Interviewer: The target is an HTH merR-type domain-containing protein from Microbacteriaceae.

Target sequence: MRIGEVSRRSGVSARSLRYYEQLGLISSERESNGYRRYDDVAVERAIVIQLLFGMDFPREIVTSVLACTGDAPAEAHDALAEQLTRVREDLSARIATLTATRRSIDEFLAERAA

Starting binder sequence: DLLEEFEEEFEEILENNSDDPYDVLLRALRAIRDFRERVKADDGDLSEEDRREINRFIFRFLRKFLKRLKKRQ

A model of the two together, with the target as the first chain:
């Protein structure tokens, strides 16, 4: 199928599909007439890519997730687990900082009510 | 069969009351890896058509999984 039908079936814009192809996250075959052709796996793959970016995963994580859903070697899975661990640690640190800030505000407001 | 076991495992992962979406995603990806390994153990070398069908199946489930995970956010 051509990019317009992939876009219609996936709900992913053609601009985004071209971007994903530039990043190497989806692939196509060139036909003899020069048009790009995609298989029906590309529809499901594009939806997954859009969902991952919509969850604010950085490109490196999206690439690793897609590699791990394919027939990838064990080291690709280990690399993803390490990357996710680092993202999780960064988020935990940011949550701790925000929690401390909220606690300070709560204490200020409680002192005013007293 | 392998497909039904895989589907049940994904449902169990989603029913877990963990609020950490990264932990849930990592568990789902481990389940995908284990499923691919079991398929290889059963059939050895897969035809290109069989590989595409397995890939389509896995992406369809990952899509459903991510949509449900995102809604719980």
């Amino acid at each position: 199928m051509r990019i317009g039908e992939v876009s219609r079936r996936s709900g992913v814009s053609a601009r985004s599909l071209r971007y994903y192809e530039q990043l190497g996250l989806i692939s196509s075959e060139r036909e003899s007439n020069g048009y790009r052709r995609y298989d029906d796996v590309a529809v499901e793959r594009a939806i997954v890519i859009q969902l991952l970016f919509g969850m604010d995963f950085p490109r490196e994580i999206v690439t690793s997730v897609l590699a791990c859903t394919g027939d990838a070697p064990a080291e690709a899975h280990d690399a993803l687990a390490e990357q996710l661990t680092r993202v999780r640690e960064d988020l935990s640190a940011r949550i701790a900082t925000l929690t401390a800030t909220r606690r300070s505000i709560d204490e200020f407001l409680a002192e005013r009510a007293a | 069969d392998l497909l039904e076991e895989f589907e049940e495992e994904f449902e169990e992962i989603l029913e877990n009351n963990s609020d950490d979406p990264y932990d849930v995603l990592l568990r789902a990806l481990r389940a995908i890896r284990d499923f691919r390994e079991r398929v290889k153990a059963d059939d050895g070398d897969l035809s290109e058509e069989d590989r595409r069908e397995i890939n389509r199946f896995i992406f369809r489930f990952l899509r459903k999984f991510l949509k449900r995970l995102k809604k719980r956010q």

Designer: Every structure and every effect on binding described here comes from computation, not from experiment.

Interviewer: Does R36W bring about stronger binding than the starting design's?

Designer: No, predicted binding about matches it. In the binder's second helix, Arg36 hydrogen-bonds to the backbone of target Thr69 and Gly70 and rests against Gly70. Tryptophan keeps those contacts and adds packing against target Asp71, without a clear benefit. The starting design stays.

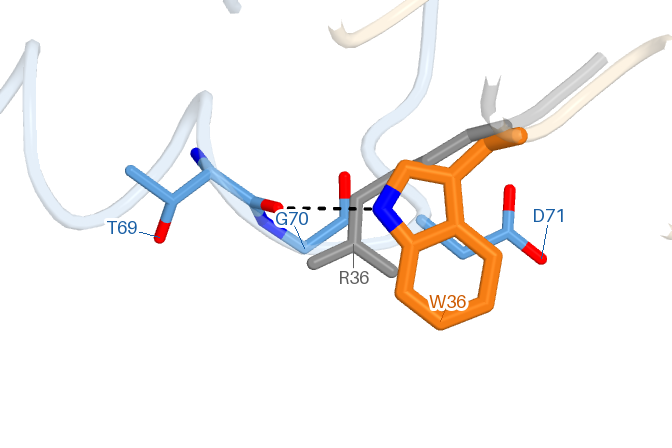
R36W beside target Thr69, Gly70 and Asp71, with the old side chain gray, the new one orange and target residues blue. Here and below, any dashes link polar atoms that lie close in one sampled model; some don't hold up in repeat predictions, and the text doesn't count them.

Interviewer: Would ordering L62I give me a better binder than I have now?

Designer: No, a worse one is predicted. Leu62, in the binder's third helix, lies against target Val48. Isoleucine keeps that contact and also reaches target Thr69, so lost contacts don't explain the drop. Its branching near the backbone may suit this spot less well.

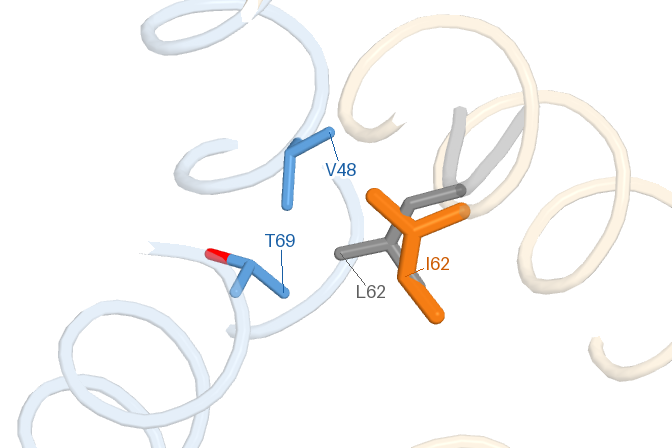
L62I with target Val48 and Thr69.

Interviewer: True or false: with R56N/L66W, the binder no longer binds as well as the best design so far.

Designer: True, it is predicted to bind far less well. In the third helix, binder Arg56 only grazes target Asp40 and Val41, while binder Leu66 nestles against target Leu51 and Leu52. The mutant cannot be placed reliably on the target, and this round alone cannot say which mutation is responsible.

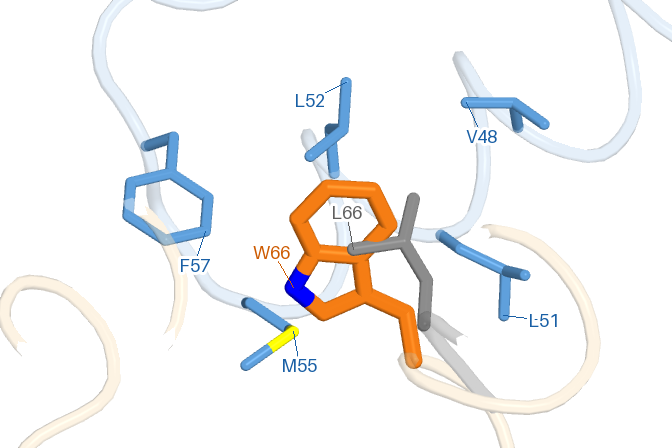
L66W with target Val48, Leu51, Leu52, Met55 and Phe57.

Interviewer: Does I58R/K70V strengthen the binder's hold on the target?

Designer: No, predicted binding gets weaker. Both third-helix positions start with only glancing contacts. Binder Val70 now meets target Met55, and binder Arg58 bonds to the backbone of target Thr69 and Gly70 and forms a salt bridge with Asp71. But binder Arg36 loses its Thr69 hydrogen bond and Gly70 packing, and binder Lys40 loses its bridge to Asp71. The new arginine may be competing with its neighbors, though the two mutations aren't separated.

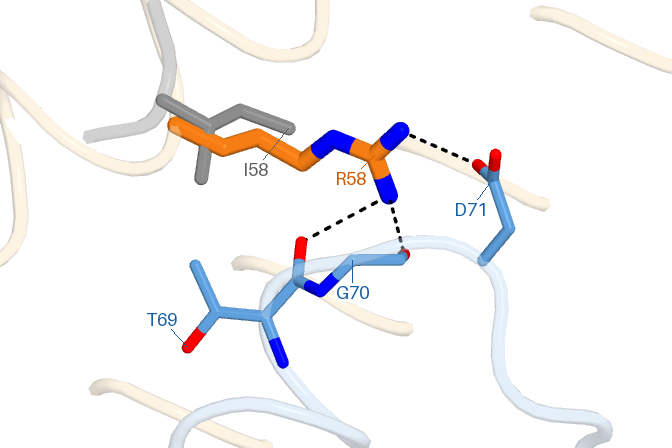
I58R with target Thr69, Gly70 and Asp71.

Interviewer: Does R30S improve complementarity at the interface?

Designer: No, modelled binding is essentially unchanged. Binder Arg30, in the second helix, has no lasting target contact, and serine merely brushes target His77. Binder Lys70 also settles against target Met55, to no evident effect.

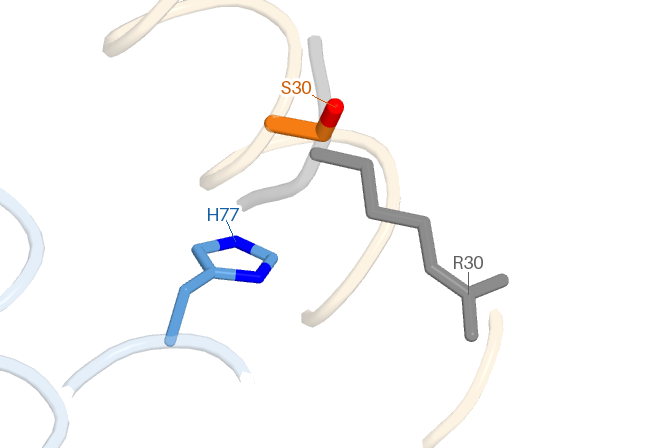
R30S with target His77.

Interviewer: Is L62A likely to make the binder stickier?

Designer: No, it is predicted to be less sticky. Alanine hardly reaches target Val48 or Thr69, so the binder gives up leucine's hydrophobic packing on Val48. Since isoleucine also falls short, both size and shape seem to matter here.

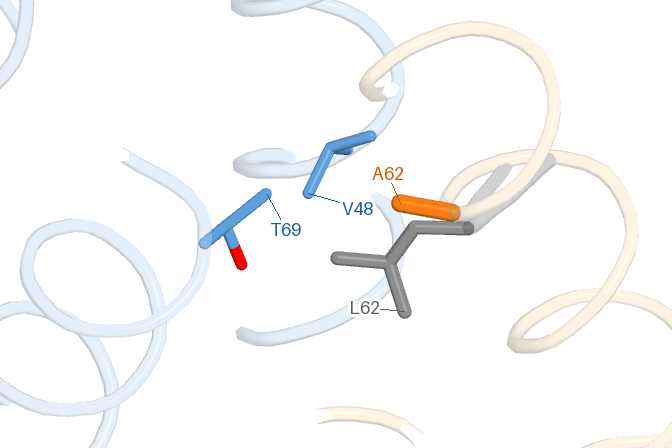
L62A with target Val48 and Thr69.

Interviewer: Does F59Q give stronger binding than the best design so far?

Designer: No, predicted binding weakens sharply. Phe59, in the binder's third helix, lies among target Val41, Glu44, Arg45, Val48, Leu66 and Thr69. With glutamine, no dependable binding arrangement emerges. A polar amide is probably costly to bury against so much nonpolar surface.

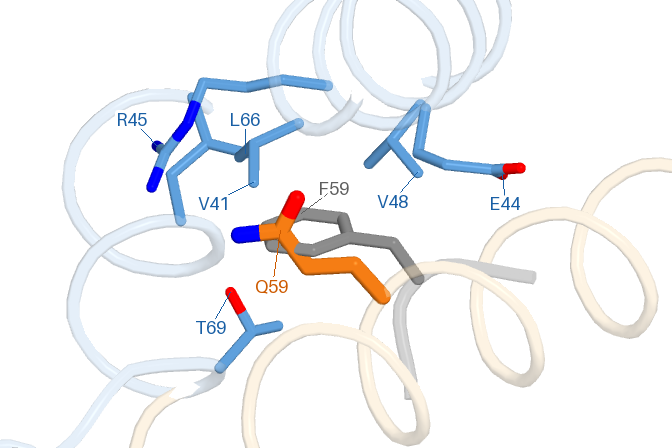
F59Q with target Val41, Glu44, Arg45, Val48, Leu66 and Thr69.

Interviewer: Would ordering L66W by itself get me a better binder?

Designer: No, the prediction is a far worse binder, again with no trustworthy placement. Tryptophan is probably too bulky for the space binder Leu66 fills beside target Leu51 and Leu52. This mutation is enough to account for the earlier R56N/L66W result, leaving the effect of R56N unknown.

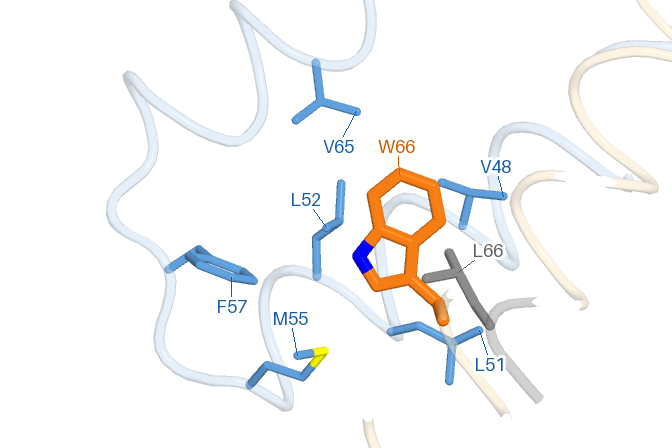
L66W with target Val48, Leu51, Leu52, Met55, Phe57 and Val65.

Interviewer: True or false: with F59I, the binder no longer binds as well as the best design so far.

Designer: False; it is expected to bind about as well. Isoleucine keeps target Glu44, Val48 and Thr69 but gives up Val41, Arg45 and Leu66. Nearby, binder Asn55, Arg56 and Ile58 gain packing, while binder Ile32 and Lys40 lose contacts. Set beside glutamine, this suggests the position needs a hydrophobic side chain but can do without a ring. The starting design still stands.

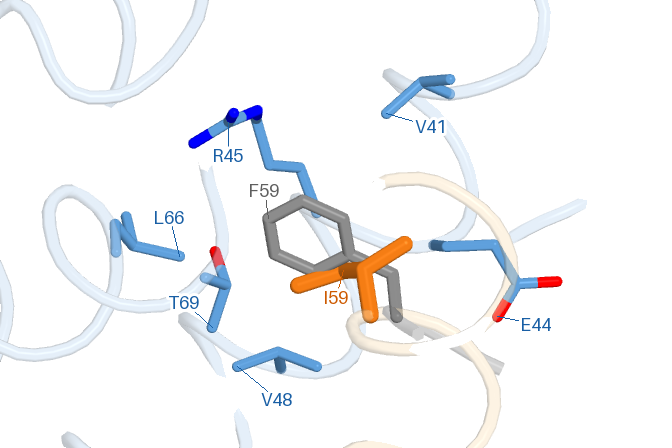
F59I with target Val41, Glu44, Arg45, Val48, Leu66 and Thr69.

Interviewer: Does R56I strengthen how the binder holds onto the target?

Designer: Yes, it strengthens predicted binding. Where binder Arg56 only skims target Asp40 and Val41, isoleucine sits firmly against both, and binder Leu29 gains contact with target Cys68. A compact nonpolar side chain plausibly covers Val41 better than a flexible charged one. R56I is carried forward in the best design so far.

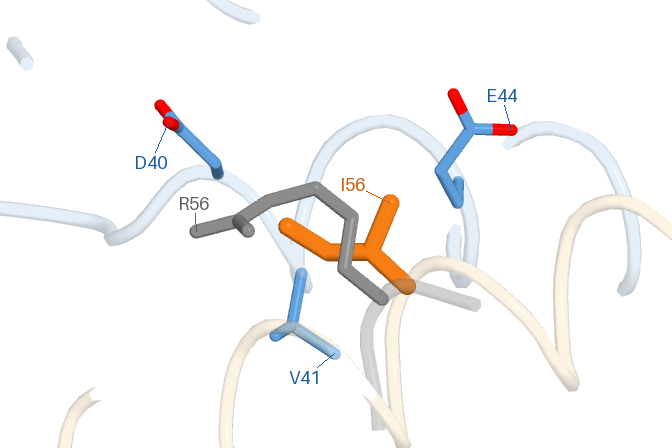
R56I with target Asp40, Val41 and Glu44.

Interviewer: Does L26G/I56V improve the fit at the interface?

Designer: No, computed binding is about the same. Binder Val56 still covers target Asp40 and Val41. In the second helix, binder Leu26 lies against target Ala81 and Leu84, whereas glycine only just reaches Leu84. The contacts don't explain why that loss is tolerated, and one mutation could be masking the other. Neither is kept.

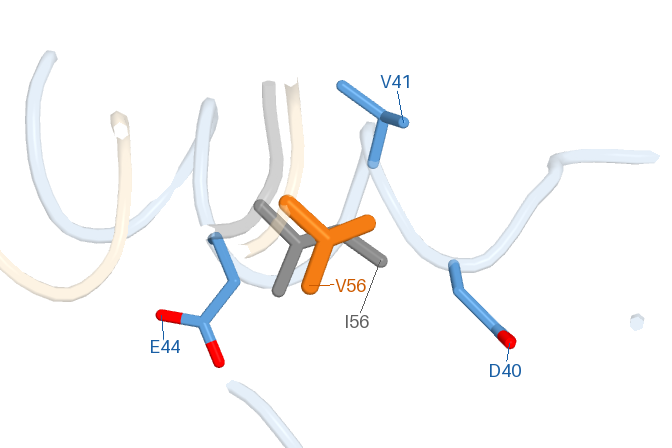
I56V with target Asp40, Val41 and Glu44.

Interviewer: Is R36W/F59L likely to make the binder stickier?

Designer: Yes, it is predicted to be stickier. Binder Trp36 again keeps the backbone bonds and adds packing on target Asp71. Binder Leu59 holds target Glu44, Arg45, Val48 and Thr69, giving up Val41 and Leu66. Binder Lys40 gains packing on Asp71, binder Arg51 forms a salt bridge with it, and binder Asn55 trades contact with Val41 for a hydrogen bond to Thr69. Binder Leu29 loses target Cys68.

The smaller leucine may let neighbors settle closer. But F59L is untested alone and R36W was neutral in an earlier background, so the credit belongs to the pair. Both are kept.

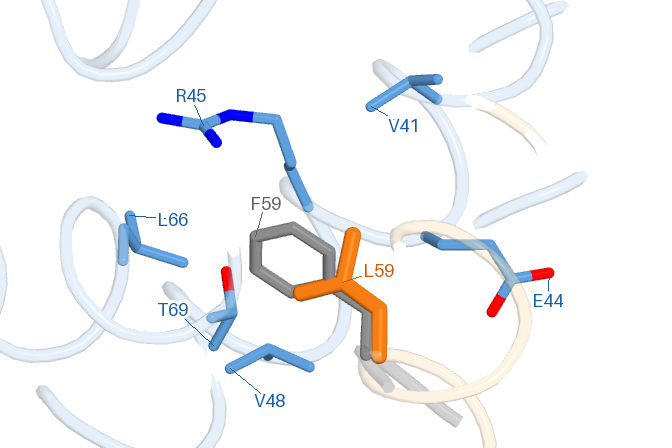
F59L with target Val41, Glu44, Arg45, Val48, Leu66 and Thr69.

Interviewer: Does F61E bring about stronger binding than the best design so far?

Designer: Yes, stronger binding is predicted, and F61E is kept. Neither phenylalanine nor glutamate at this third-helix position makes steady contact with the target. Binder Lys70 gains packing on target Met55, but that also happens with R30S without benefit, so the contacts leave this gain unexplained.

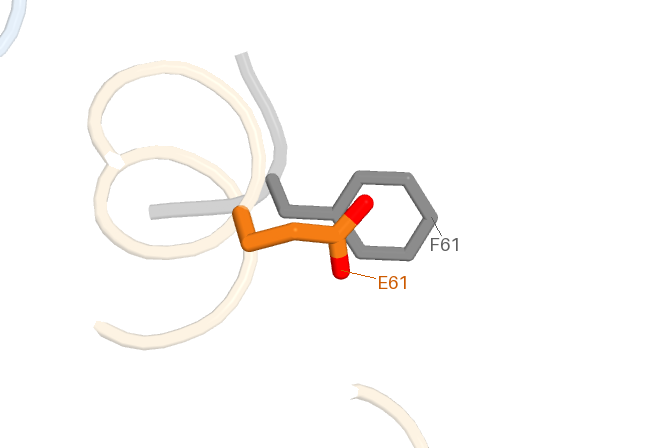
F61E, with no target residue close enough to be drawn.

Interviewer: Would ordering I58V give me a better binder than I have now?

Designer: No, the prediction is an equivalent binder. By now binder Ile58 rests on target Thr69, and valine does the same. Isoleucine's extra carbon seems to add little, and Ile58 stays.

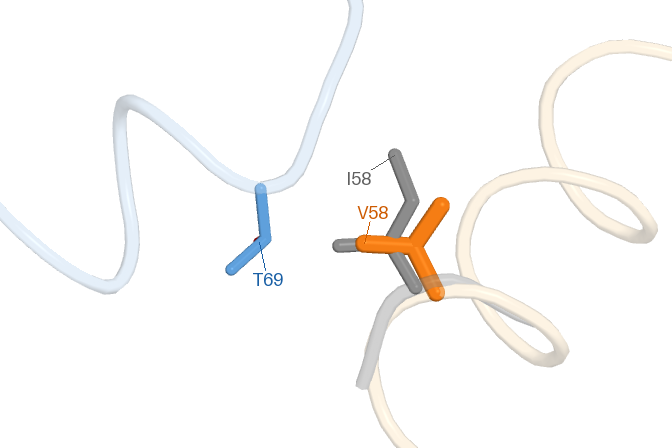
I58V with target Thr69.

Interviewer: True or false: with W36K/L66V, the binder no longer binds as well as the best design so far.

Designer: True, it binds less well in the prediction. Binder Val66 still touches target Leu51 and Leu52. Binder Lys36 bonds to target His77 and the backbone of Cys68 and Gly70, but lacks tryptophan's Thr69 bond and its packing on Gly70 and Asp71. Binder Lys40 also loses Asp71, and binder Asn55 loses a hydrogen bond to Thr69. That disturbed network is a plausible cause, though the smaller valine could contribute.

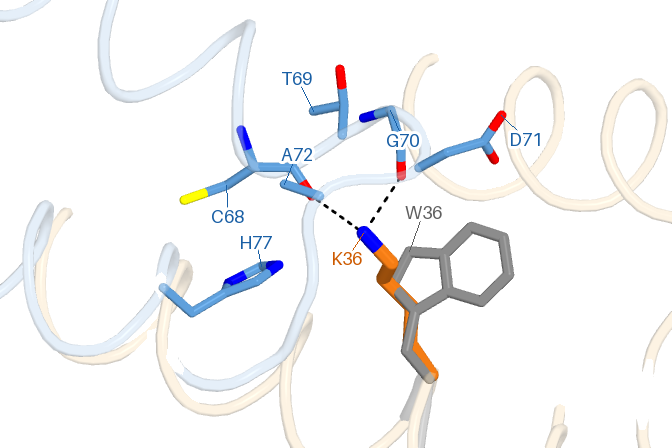
W36K with target Cys68, Thr69, Gly70, Asp71, Ala72 and His77.

Interviewer: Does K67R strengthen the binder's grip?

Designer: No, predicted binding stays roughly where it was. Lys67, late in the binder's third helix, leans on target Leu51, and arginine does likewise. The contact probably uses the hydrocarbon stretch that both side chains offer. Lys67 stays.

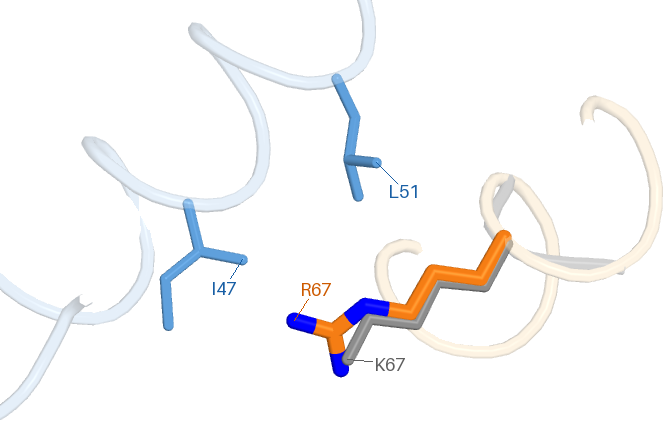
K67R with target Ile47 and Leu51.

Interviewer: Does L29M improve complementarity with the target?

Designer: Yes, modelled binding improves. In the binder's second helix, Leu29 contacts target Val65. Methionine keeps that contact and extends to target Cys68 and Leu80. Its longer, unbranched chain seems able to reach farther into this hydrophobic patch. L29M joins the best design so far.

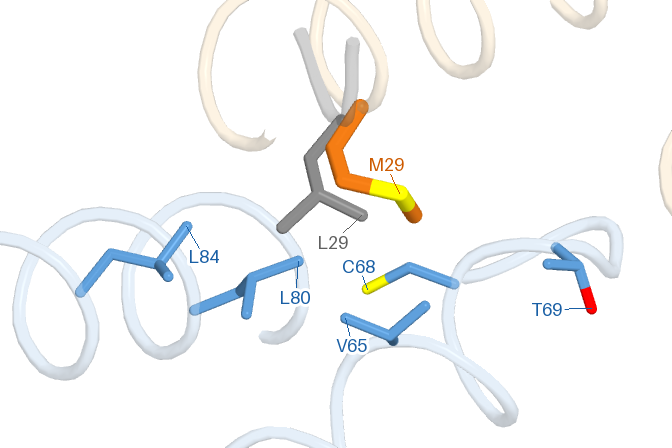
L29M with target Val65, Cys68, Thr69, Leu80 and Leu84.

Interviewer: Is R60K likely to make the binder stickier?

Designer: No, predicted stickiness is about unchanged. Arg60, in the binder's third helix, both rests against target Glu44 and forms a salt bridge with it. Lysine keeps only the packing. The bridge may be dispensable because binder Arg63 also pairs with Glu44. Arg60 stays.

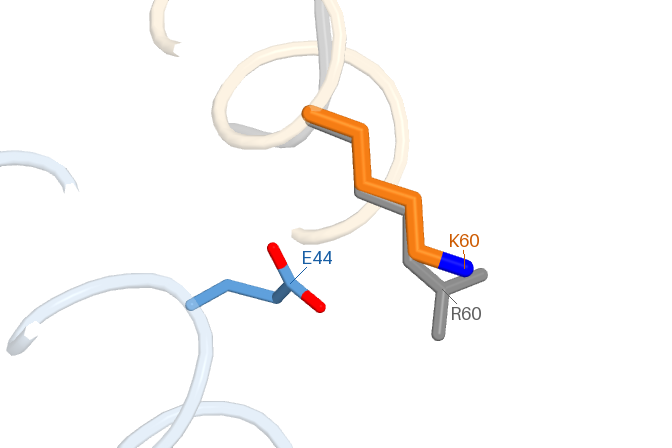
R60K with target Glu44.

Interviewer: Which design comes out best overall?

Designer: The one carrying L29M/R36W/R56I/F59L/F61E. It is predicted to bind far better than the start, with a confidently modelled interface.

Final sequence: DLLEEFEEEFEEILENNSDDPYDVLLRAMRAIRDFWERVKADDGDLSEEDRREINIFILRELRKFLKRLKKRQ

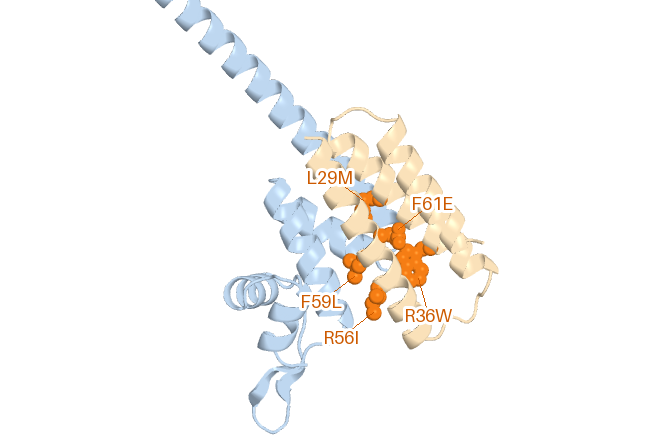
The whole final complex, with the target pale blue, the binder pale orange and the side chains that differ from the start shown as orange spheres.

Interviewer: So what does this target want from a binder?

Designer: The predictions favor well-fitted hydrophobic side chains along two helices. On the binder's third helix, that means leucine at 62 against target Val48, leucine at 66 against target Leu51, Leu52 and Met55, and a nonpolar residue at 59, where phenylalanine, isoleucine and leucine all serve. A compact hydrophobic residue at 56 covers target Val41. On the second helix, they favor methionine at 29, reaching target Val65, Cys68 and Leu80. Binder Tyr22 and Leu25 cover target Phe57 and Leu84, though neither is varied here.

Around target Thr69, Gly70 and Asp71, they favor preserving the network of binder Trp36, Lys40, Arg51 and Asn55, with Trp36 helping only in company with Leu59. Glutamate at 61 is favored for unclear reasons, while conservative swaps at 58, 60 and 67 matter little.

The predictions weigh most heavily against polar glutamine at 59 and bulky tryptophan at 66. They also disfavor alanine or isoleucine at 62, and the mutation pairs that pull binder Lys40 away from target Asp71 while disturbing the contacts of position 36, even when new hydrogen bonds form in exchange.